Mutational analysis of a nanobody designed against a YolD-like protein

The surface covered by the nanobody, on a YolD-like family protein from Paenibacillus, consisted mainly of two loops and the neighbouring strands, where nonpolar side chains lay among acidic and basic ones. All structures and effects on binding described here were computed, and none was measured.

The target sequence was: MYAVPKPGKKTKSSRPSRDDFELQELAEKLEEAKESNARLNLTVWRMPEQVQGTIDKLDPGTQRVHIQTRFDGMLKVPFIDILSAERVE

The starting nanobody was: EVQLVESGGGVVQPGGSLRLSCAASGSISSIYYMAWYRQAPGKQRELVALISSRGSTRSADSVKGRFTISRVNAKDTVYLQMNSLRPEDTALYYCYMLADEDDDYSVYWGQGTLVTVSS

This is the structural model for those sequences.
Amino acid sequence: MYAVPKPGKKTKSSRPSRDDFELQELAEKLEEAKESNARLNLTVWRMPEQVQGTIDKLDPGTQRVHIQTRFDGMLKVPFIDILSAERVE
Amino acid sequence: EVQLVESGGGVVQPGGSLRLSCAASGSISSIYYMAWYRQAPGKQRELVALISSRGSTRSADSVKGRFTISRVNAKDTVYLQMNSLRPEDTALYYCYMLADEDDDYSVYWGQGTLVTVSS
């Protein structure tokens, strides 16, 4: 079967759920990385590959995290779509 | 509503070339990435190549030096030039787009175009 997830199909189209504790932990990790200017490798729901970059801003007004990448510019990713973050260095 | 339409697939002999195209229709605010994925029978879908809004490109090791992704900015169209084709490149090729829209980002997939590399 050559199925690619499409809107309305039953497969793995939905974002993995996380509880409030898990999301708070993620937010703290991102804020710590922003303050230390650490380079992160982020898994973002539905992105073609992991995102590598530093955290420029966690924007509560838009609920987006601004990630400065080396080659792809600034990505403004919804916080809820960040599934994991790991330090690269 | 945005739709992606692939074309250019077909049957080609080993060592041959094909050029896939993917055109976006509709109004799109901002594009972060366009990409090509492929899926062969019984295998997982895999990323083949991607191009960012800044024009940077990356491709899978299995196609490096043989496939080139490019983009025409004025038409929101992406191409995949496929050279030195091998039987293992046989797959359904899908266009992908990640767009930054007002409330969230959106992911769009095409319907797929079949590439068969066979004698």

Residues were numbered sequentially along each chain, without an antibody scheme. Of the nanobody's binding loops, CDR1 and CDR2 lay mainly against target residues 48–49 and 71–76, while CDR3 reached target Arg46, Met47, Arg64 and Pro78. Each round made a mutation in the best design so far, called the template, and was judged against it.

Round 1 introduced Arg54→Lys in CDR2, where the arginine rested against target Gly73. The mutation was expected to help, and the variant became the template. The lysine touched target Asp72 as well as Gly73, and binder Tyr105 exchanged target Val44 for Val77. The shorter side chain may have placed its positive charge more comfortably beside the acidic loop.

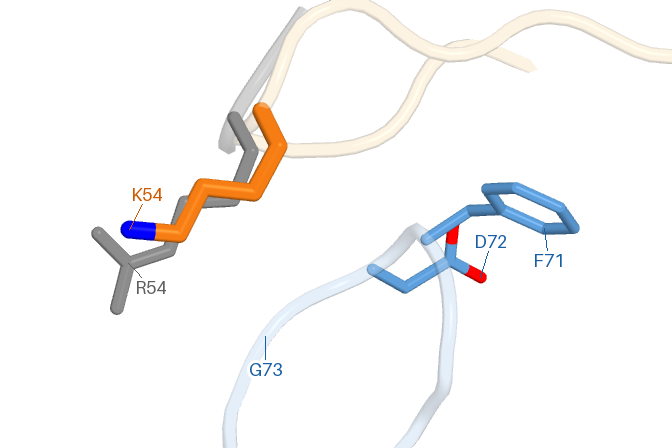
Arg54→Lys beside target Phe71, Asp72 and Gly73, with the old side chain gray, the new one orange and target residues blue. Each close-up shows one of several predicted models, with close polar atoms joined by dashes; the text counts only contacts that most of the models share.

Round 2 tested Asp103→Trp in CDR3, at an aspartate that only grazed target Arg64. Predicted binding was essentially unchanged, and the template was retained. The tryptophan brushed target Gly61, Thr62, Arg64 and Pro78 without settling against them, so its ring probably buried too little surface to matter.

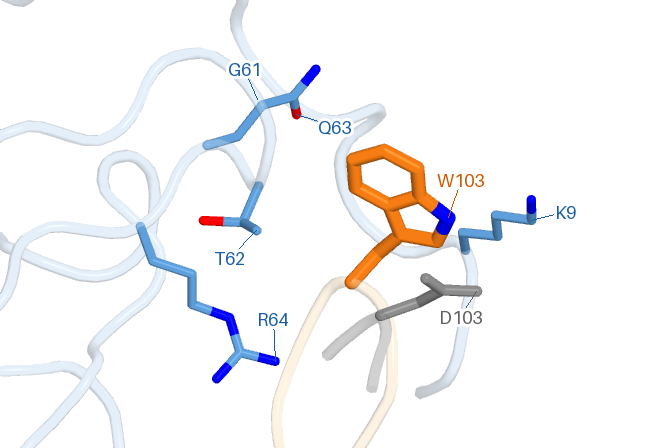
Asp103→Trp near target Gly61, Thr62, Gln63 and Arg64.

In round 3, Tyr96→His altered a CDR3 residue that lay against target Pro48 and hydrogen-bonded to the backbone of target Arg46. The result was a large predicted loss. The variant could not be placed reliably on the target, so its contacts were unknown. A smaller, more polar ring may have been a poor partner for the proline.

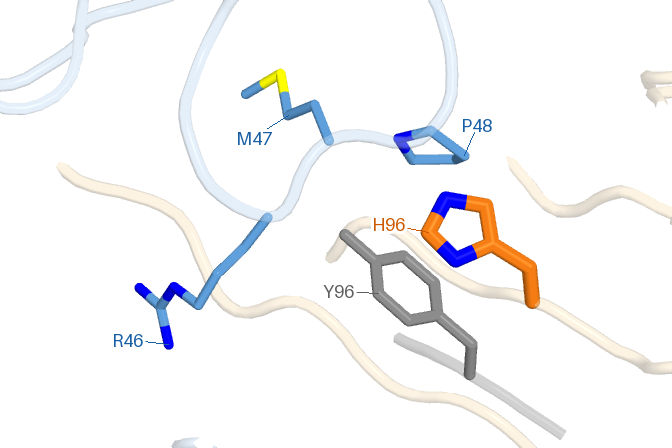
Tyr96→His with target Arg46, Met47 and Pro48.

Round 4 made the same substitution further along CDR3, Tyr105→His, where the ring covered target Val77 and Pro78. This was expected to hurt severely. The histidine formed no persistent contact with the target, suggesting that this nonpolar patch needed the larger, more hydrophobic ring.

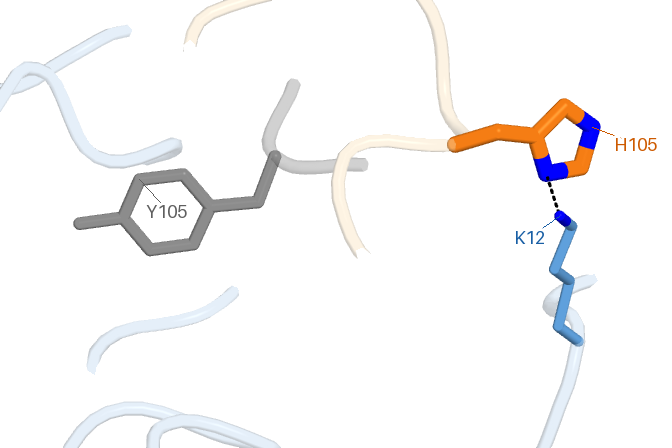
Tyr105→His with target Lys12, the earlier binder superimposed on the variant's pose.

Round 5 turned to CDR1 with Tyr32→Phe. The tyrosine touched target Leu75 and hydrogen-bonded to the backbone of target Lys76. A loss was predicted. Phenylalanine kept the leucine contact but lacked the hydrogen bond, the nanobody shifted, and binder Tyr105 left target Val77. A bulky ring may have sat awkwardly here when no polar bond held it in place.

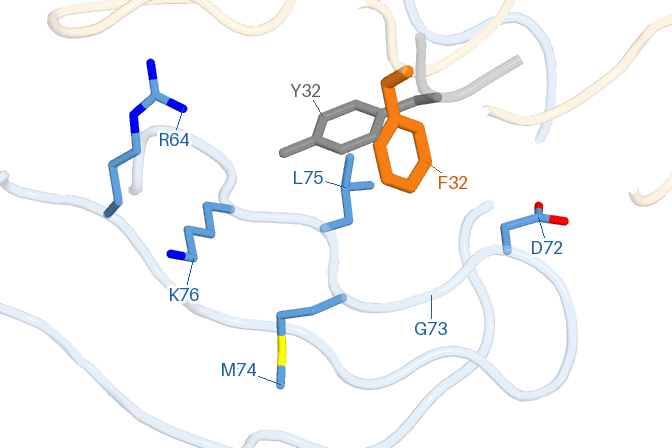
Tyr32→Phe near target Met74, Leu75 and Lys76.

In round 6, Val107→Ile enlarged a CDR3 side chain lying against target Arg46. The predicted loss was large. Isoleucine reached target Met47 as well, but the nanobody moved. Although some contacts formed elsewhere, binder Asp100 lost its salt bridge to target Arg64, and binder Tyr33 and Lys54 parted from target Met47 and Gly73, respectively. The added bulk apparently displaced more useful interactions.

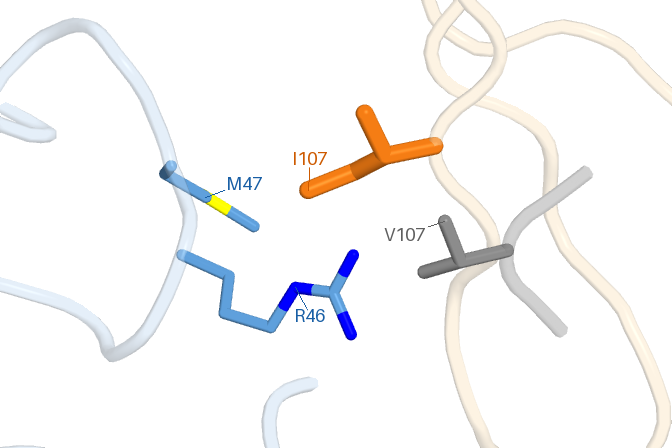
Val107→Ile beside target Arg46 and Met47.

Round 7 examined Met34→Arg, at a CDR1 position with no sustained target contact. It gave a predicted gain and was carried forward alongside Lys54. The arginine also stayed clear of the target. In CDR3, however, Asp104 gained a salt bridge to target Arg46, and a backbone hydrogen bond to target Arg64 passed from binder Glu101 to Asp102. The effect was presumably indirect, and the contacts did not reveal how it arose.

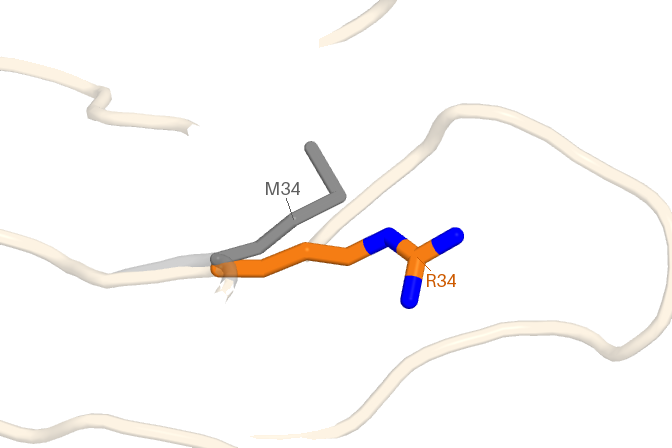
Met34→Arg, the earlier binder superimposed on the variant's pose, with no target residue near enough to draw.

Round 8 used Tyr96→Arg to replace the ring that met target Pro48 and the backbone of Arg46. The mutation was expected to hurt greatly, and no dependable binding mode emerged. A flexible, charged chain probably could not reproduce the ring's packing, and target Arg46 may also have repelled it.

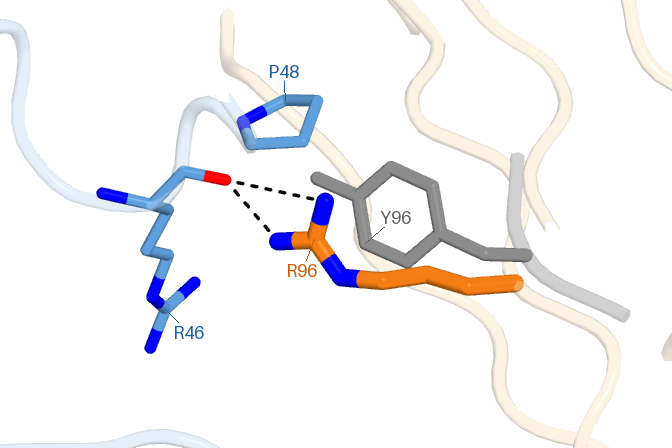
Tyr96→Arg with target Arg46 and Pro48.

In round 9, Asp100→Trp changed the CDR3 aspartate that formed a salt bridge with target Arg64. A large loss was predicted, with the nanobody's position left uncertain. Removal of the charge pair was a plausible cause, although crowding by the indole ring could have contributed.

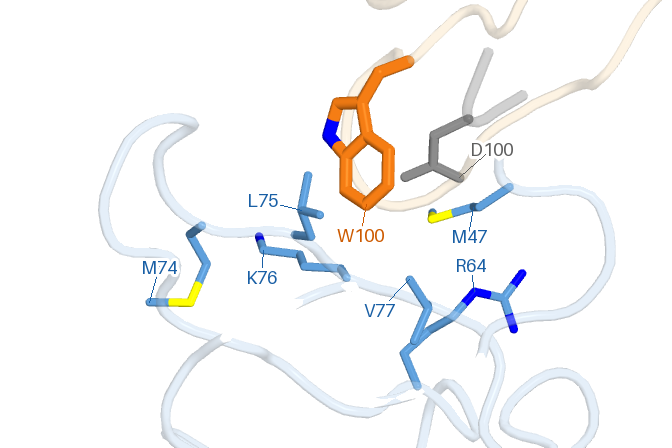
Asp100→Trp among target Met47, Arg64, Leu75 and Lys76.

Round 10 tested Ser56→Thr in CDR2. The serine touched target Phe71 and hydrogen-bonded to its backbone and to target Asp72. The mutation was predicted to be neutral and was not adopted. Threonine preserved these interactions, probably because it too carries a hydroxyl, although binder Ser52 lost its hydrogen bond to target Asp72.

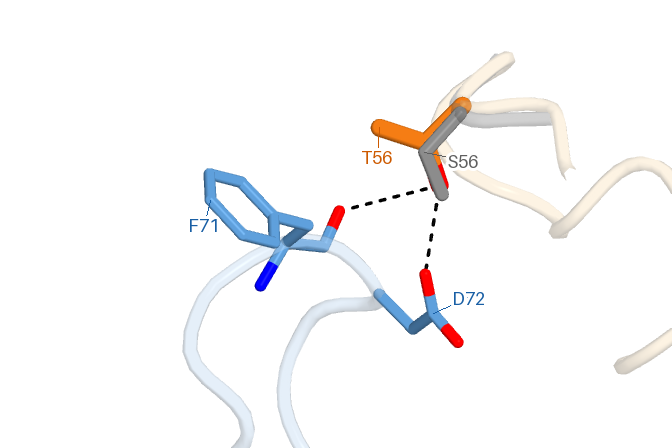
Ser56→Thr beside target Phe71 and Asp72.

In round 11, Asp104→Gln removed a CDR3 charge that paired with target Arg46 but also lay near the like charge of target Asp81. Little change was predicted, and the template stood. Glutamine merely skimmed target Arg64. The lost attraction and the relieved repulsion may have roughly cancelled.

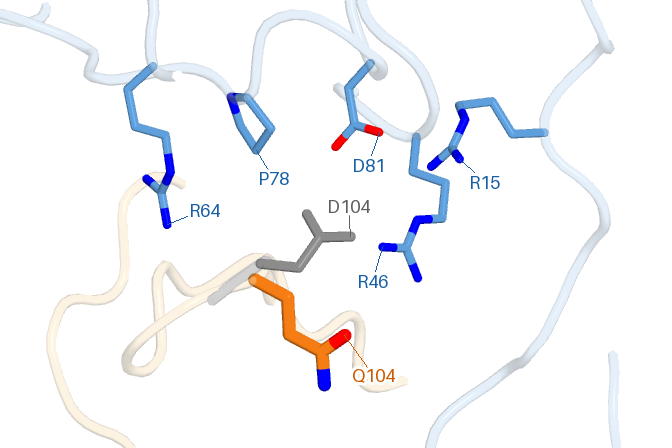
Asp104→Gln with target Arg46, Arg64, Pro78 and Asp81.

Round 12 introduced Arg58→Gly in CDR2, where the arginine lay along target Glu49 and formed salt bridges with it and with target Asp72. This was expected to hurt badly, and the modelled complex was too uncertain to interpret. Glycine has no side chain, so it presumably left these acidic residues without the positive partner that had spanned them.

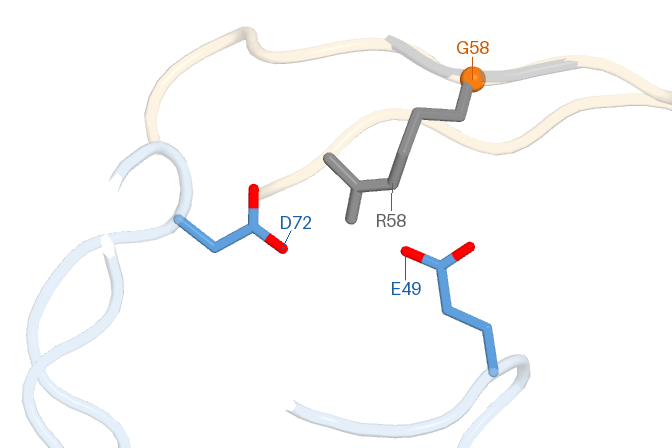
Arg58→Gly with target Glu49 and Asp72, the variant superimposed on the template's pose.

Round 13 tested Tyr32→Val, at the CDR1 tyrosine that contacted target Leu75 and bonded to the backbone of target Lys76. The predicted gain was large, and the variant became the template. Valine made only glancing contact with the leucine, and binder Asp104 lost its salt bridge to target Arg46, so the contacts did not explain the gain. Taken with the phenylalanine result, it suggested that a ring here carried a steric cost, which tyrosine's hydrogen bond only partly repaid.

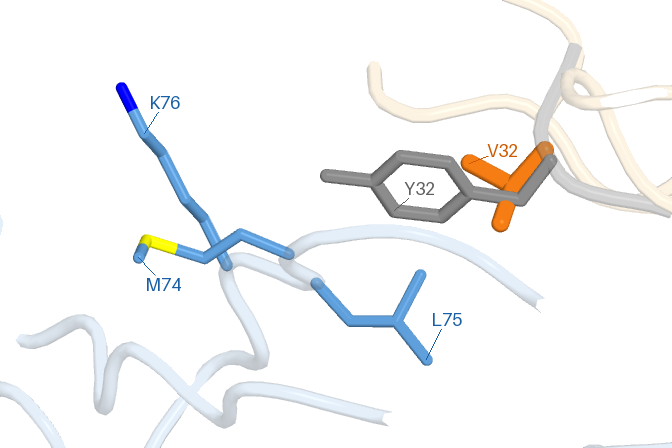
Tyr32→Val near target Met74, Leu75 and Lys76.

Round 14 made the mutation Tyr105→Gly. In this template the tyrosine lay against target Met47, Val77 and Pro78, hydrogen-bonded to the backbone of target Lys76, and used its own backbone to bond to target Arg46. A large predicted loss followed. Glycine retained only a faint contact with that arginine. As with histidine, the likely cause was that the nonpolar patch went uncovered, and glycine may also have loosened the loop.

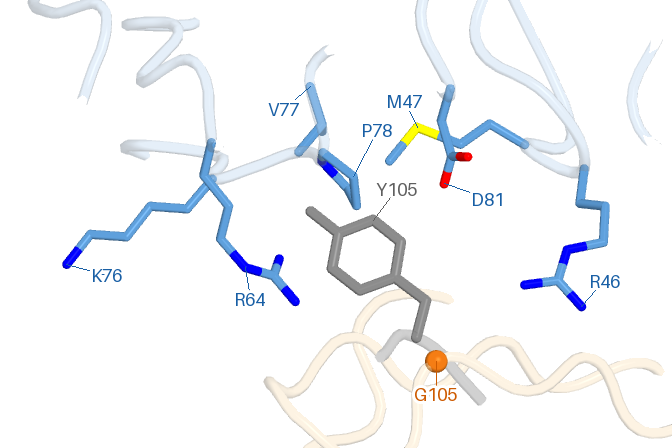
Tyr105→Gly with target Arg46, Met47, Lys76, Val77 and Pro78.

In round 15, Leu50→His altered a CDR2 residue seated against target Pro48 and Glu49. It was expected to hurt considerably. Histidine kept these contacts and added a hydrogen bond to the glutamate, but binder Ser56 lost its bond to the backbone of target Phe71. A rigid, polar ring may have fitted less well than leucine and disturbed the rest of CDR2.

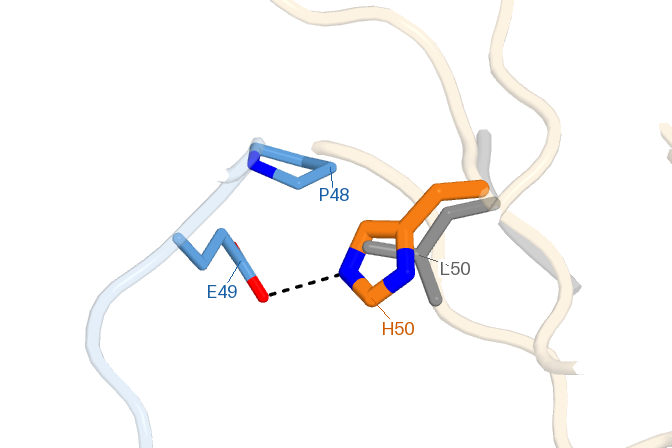
Leu50→His beside target Pro48 and Glu49.

Round 16 tested Tyr96→Phe, removing the hydroxyl from the residue that bonded to the backbone of target Arg46 and rested on target Pro48. Predicted binding stayed about level, and tyrosine was kept. Phenylalanine maintained the proline contact without the hydrogen bond. Set beside the histidine and arginine results, this implied that the six-membered aromatic ring mattered more than the hydroxyl.

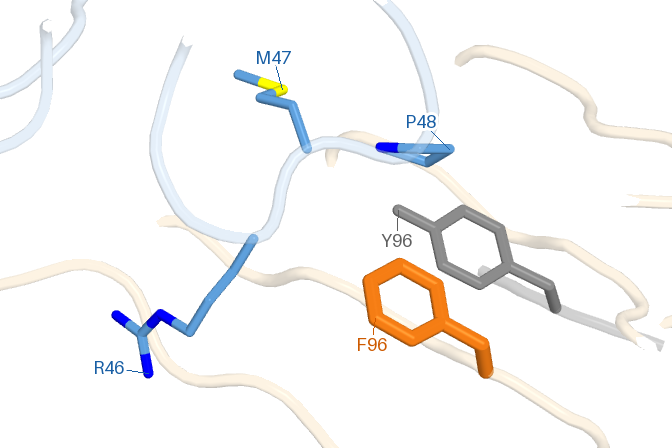
Tyr96→Phe with target Arg46, Met47 and Pro48.

In round 17, Arg58→Phe put an aromatic ring in place of the arginine that bridged target Glu49 and Asp72. The predicted loss was large, and no trustworthy placement was obtained. Since both phenylalanine and glycine fared poorly, the position probably needed arginine's charge and reach, which bulk alone could not supply.

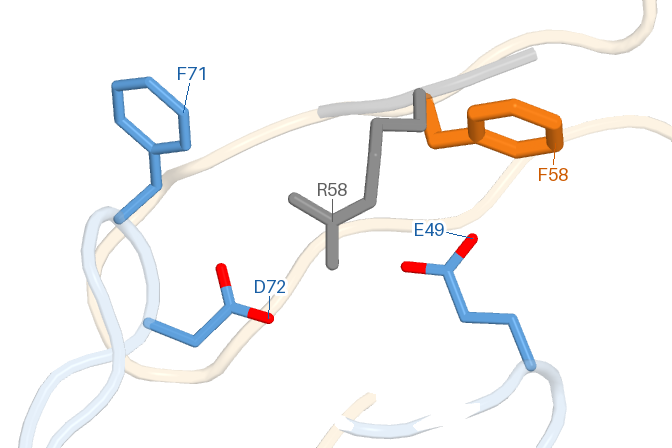
Arg58→Phe with target Glu49, Phe71 and Asp72, the variant superimposed on the template's pose.

Round 18 introduced Leu50→Tyr at the leucine lying against target Pro48 and Glu49. This was expected to hurt severely. Like histidine, tyrosine kept these contacts and hydrogen-bonded to the glutamate, while binder Ser56 lost its bond to the backbone of target Phe71. Binder Tyr96 also came away from target Pro48. A ring here seemed to cost its neighbours more than the new bond returned.

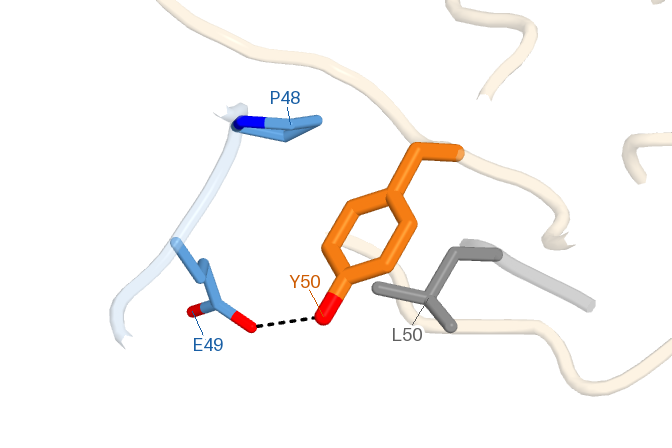
Leu50→Tyr beside target Pro48 and Glu49.

The best design overall was the template established in round 13, carrying Tyr32→Val/Met34→Arg/Arg54→Lys. It showed a large predicted gain over the starting nanobody, and its interface was modelled with confidence.

Its sequence was: EVQLVESGGGVVQPGGSLRLSCAASGSISSIVYRAWYRQAPGKQRELVALISSKGSTRSADSVKGRFTISRVNAKDTVYLQMNSLRPEDTALYYCYMLADEDDDYSVYWGQGTLVTVSS

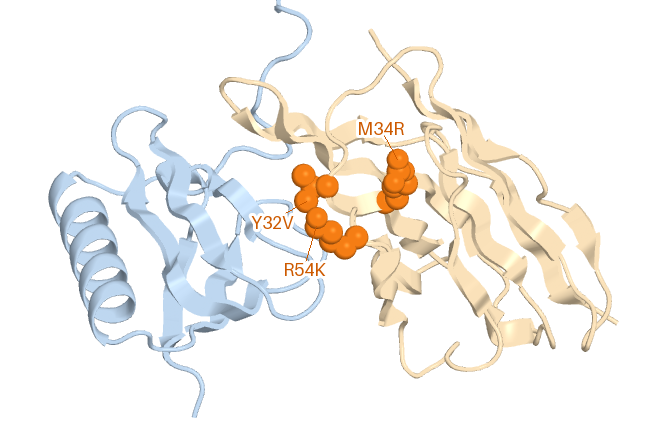
The final complex, with the target pale blue, the nanobody pale orange and its Val32, Arg34 and Lys54 side chains as orange spheres.

Taken together, the predictions favored a binder that covered the target's nonpolar patches with aromatic rings and matched the charges around them. Binder position 96 called for tyrosine or phenylalanine against target Pro48, and position 105 for tyrosine over target Met47, Val77 and Pro78. Binder Arg58 supplied a long, positive side chain between target Glu49 and Asp72, and binder Asp100 an acidic partner for target Arg64. Leucine suited binder position 50, and a small hydroxyl-bearing residue, serine or threonine, suited position 56. Binder Tyr33 and Ser52 also hydrogen-bonded to target Asp72, but were never varied.

The predicted gains came from outside this core, with valine at binder position 32, lysine at 54 and, apparently indirectly, arginine at 34, while positions 103 and 104 tolerated the mutations tried. The predictions disfavored replacing the rings at 96 and 105 with small or polar side chains, exchanging the charges at 58 and 100 for neutral residues, and placing phenylalanine at 32, a polar ring at 50 or extra bulk at 107. A new contact was not expected to help when it came at the expense of those already holding the interface together.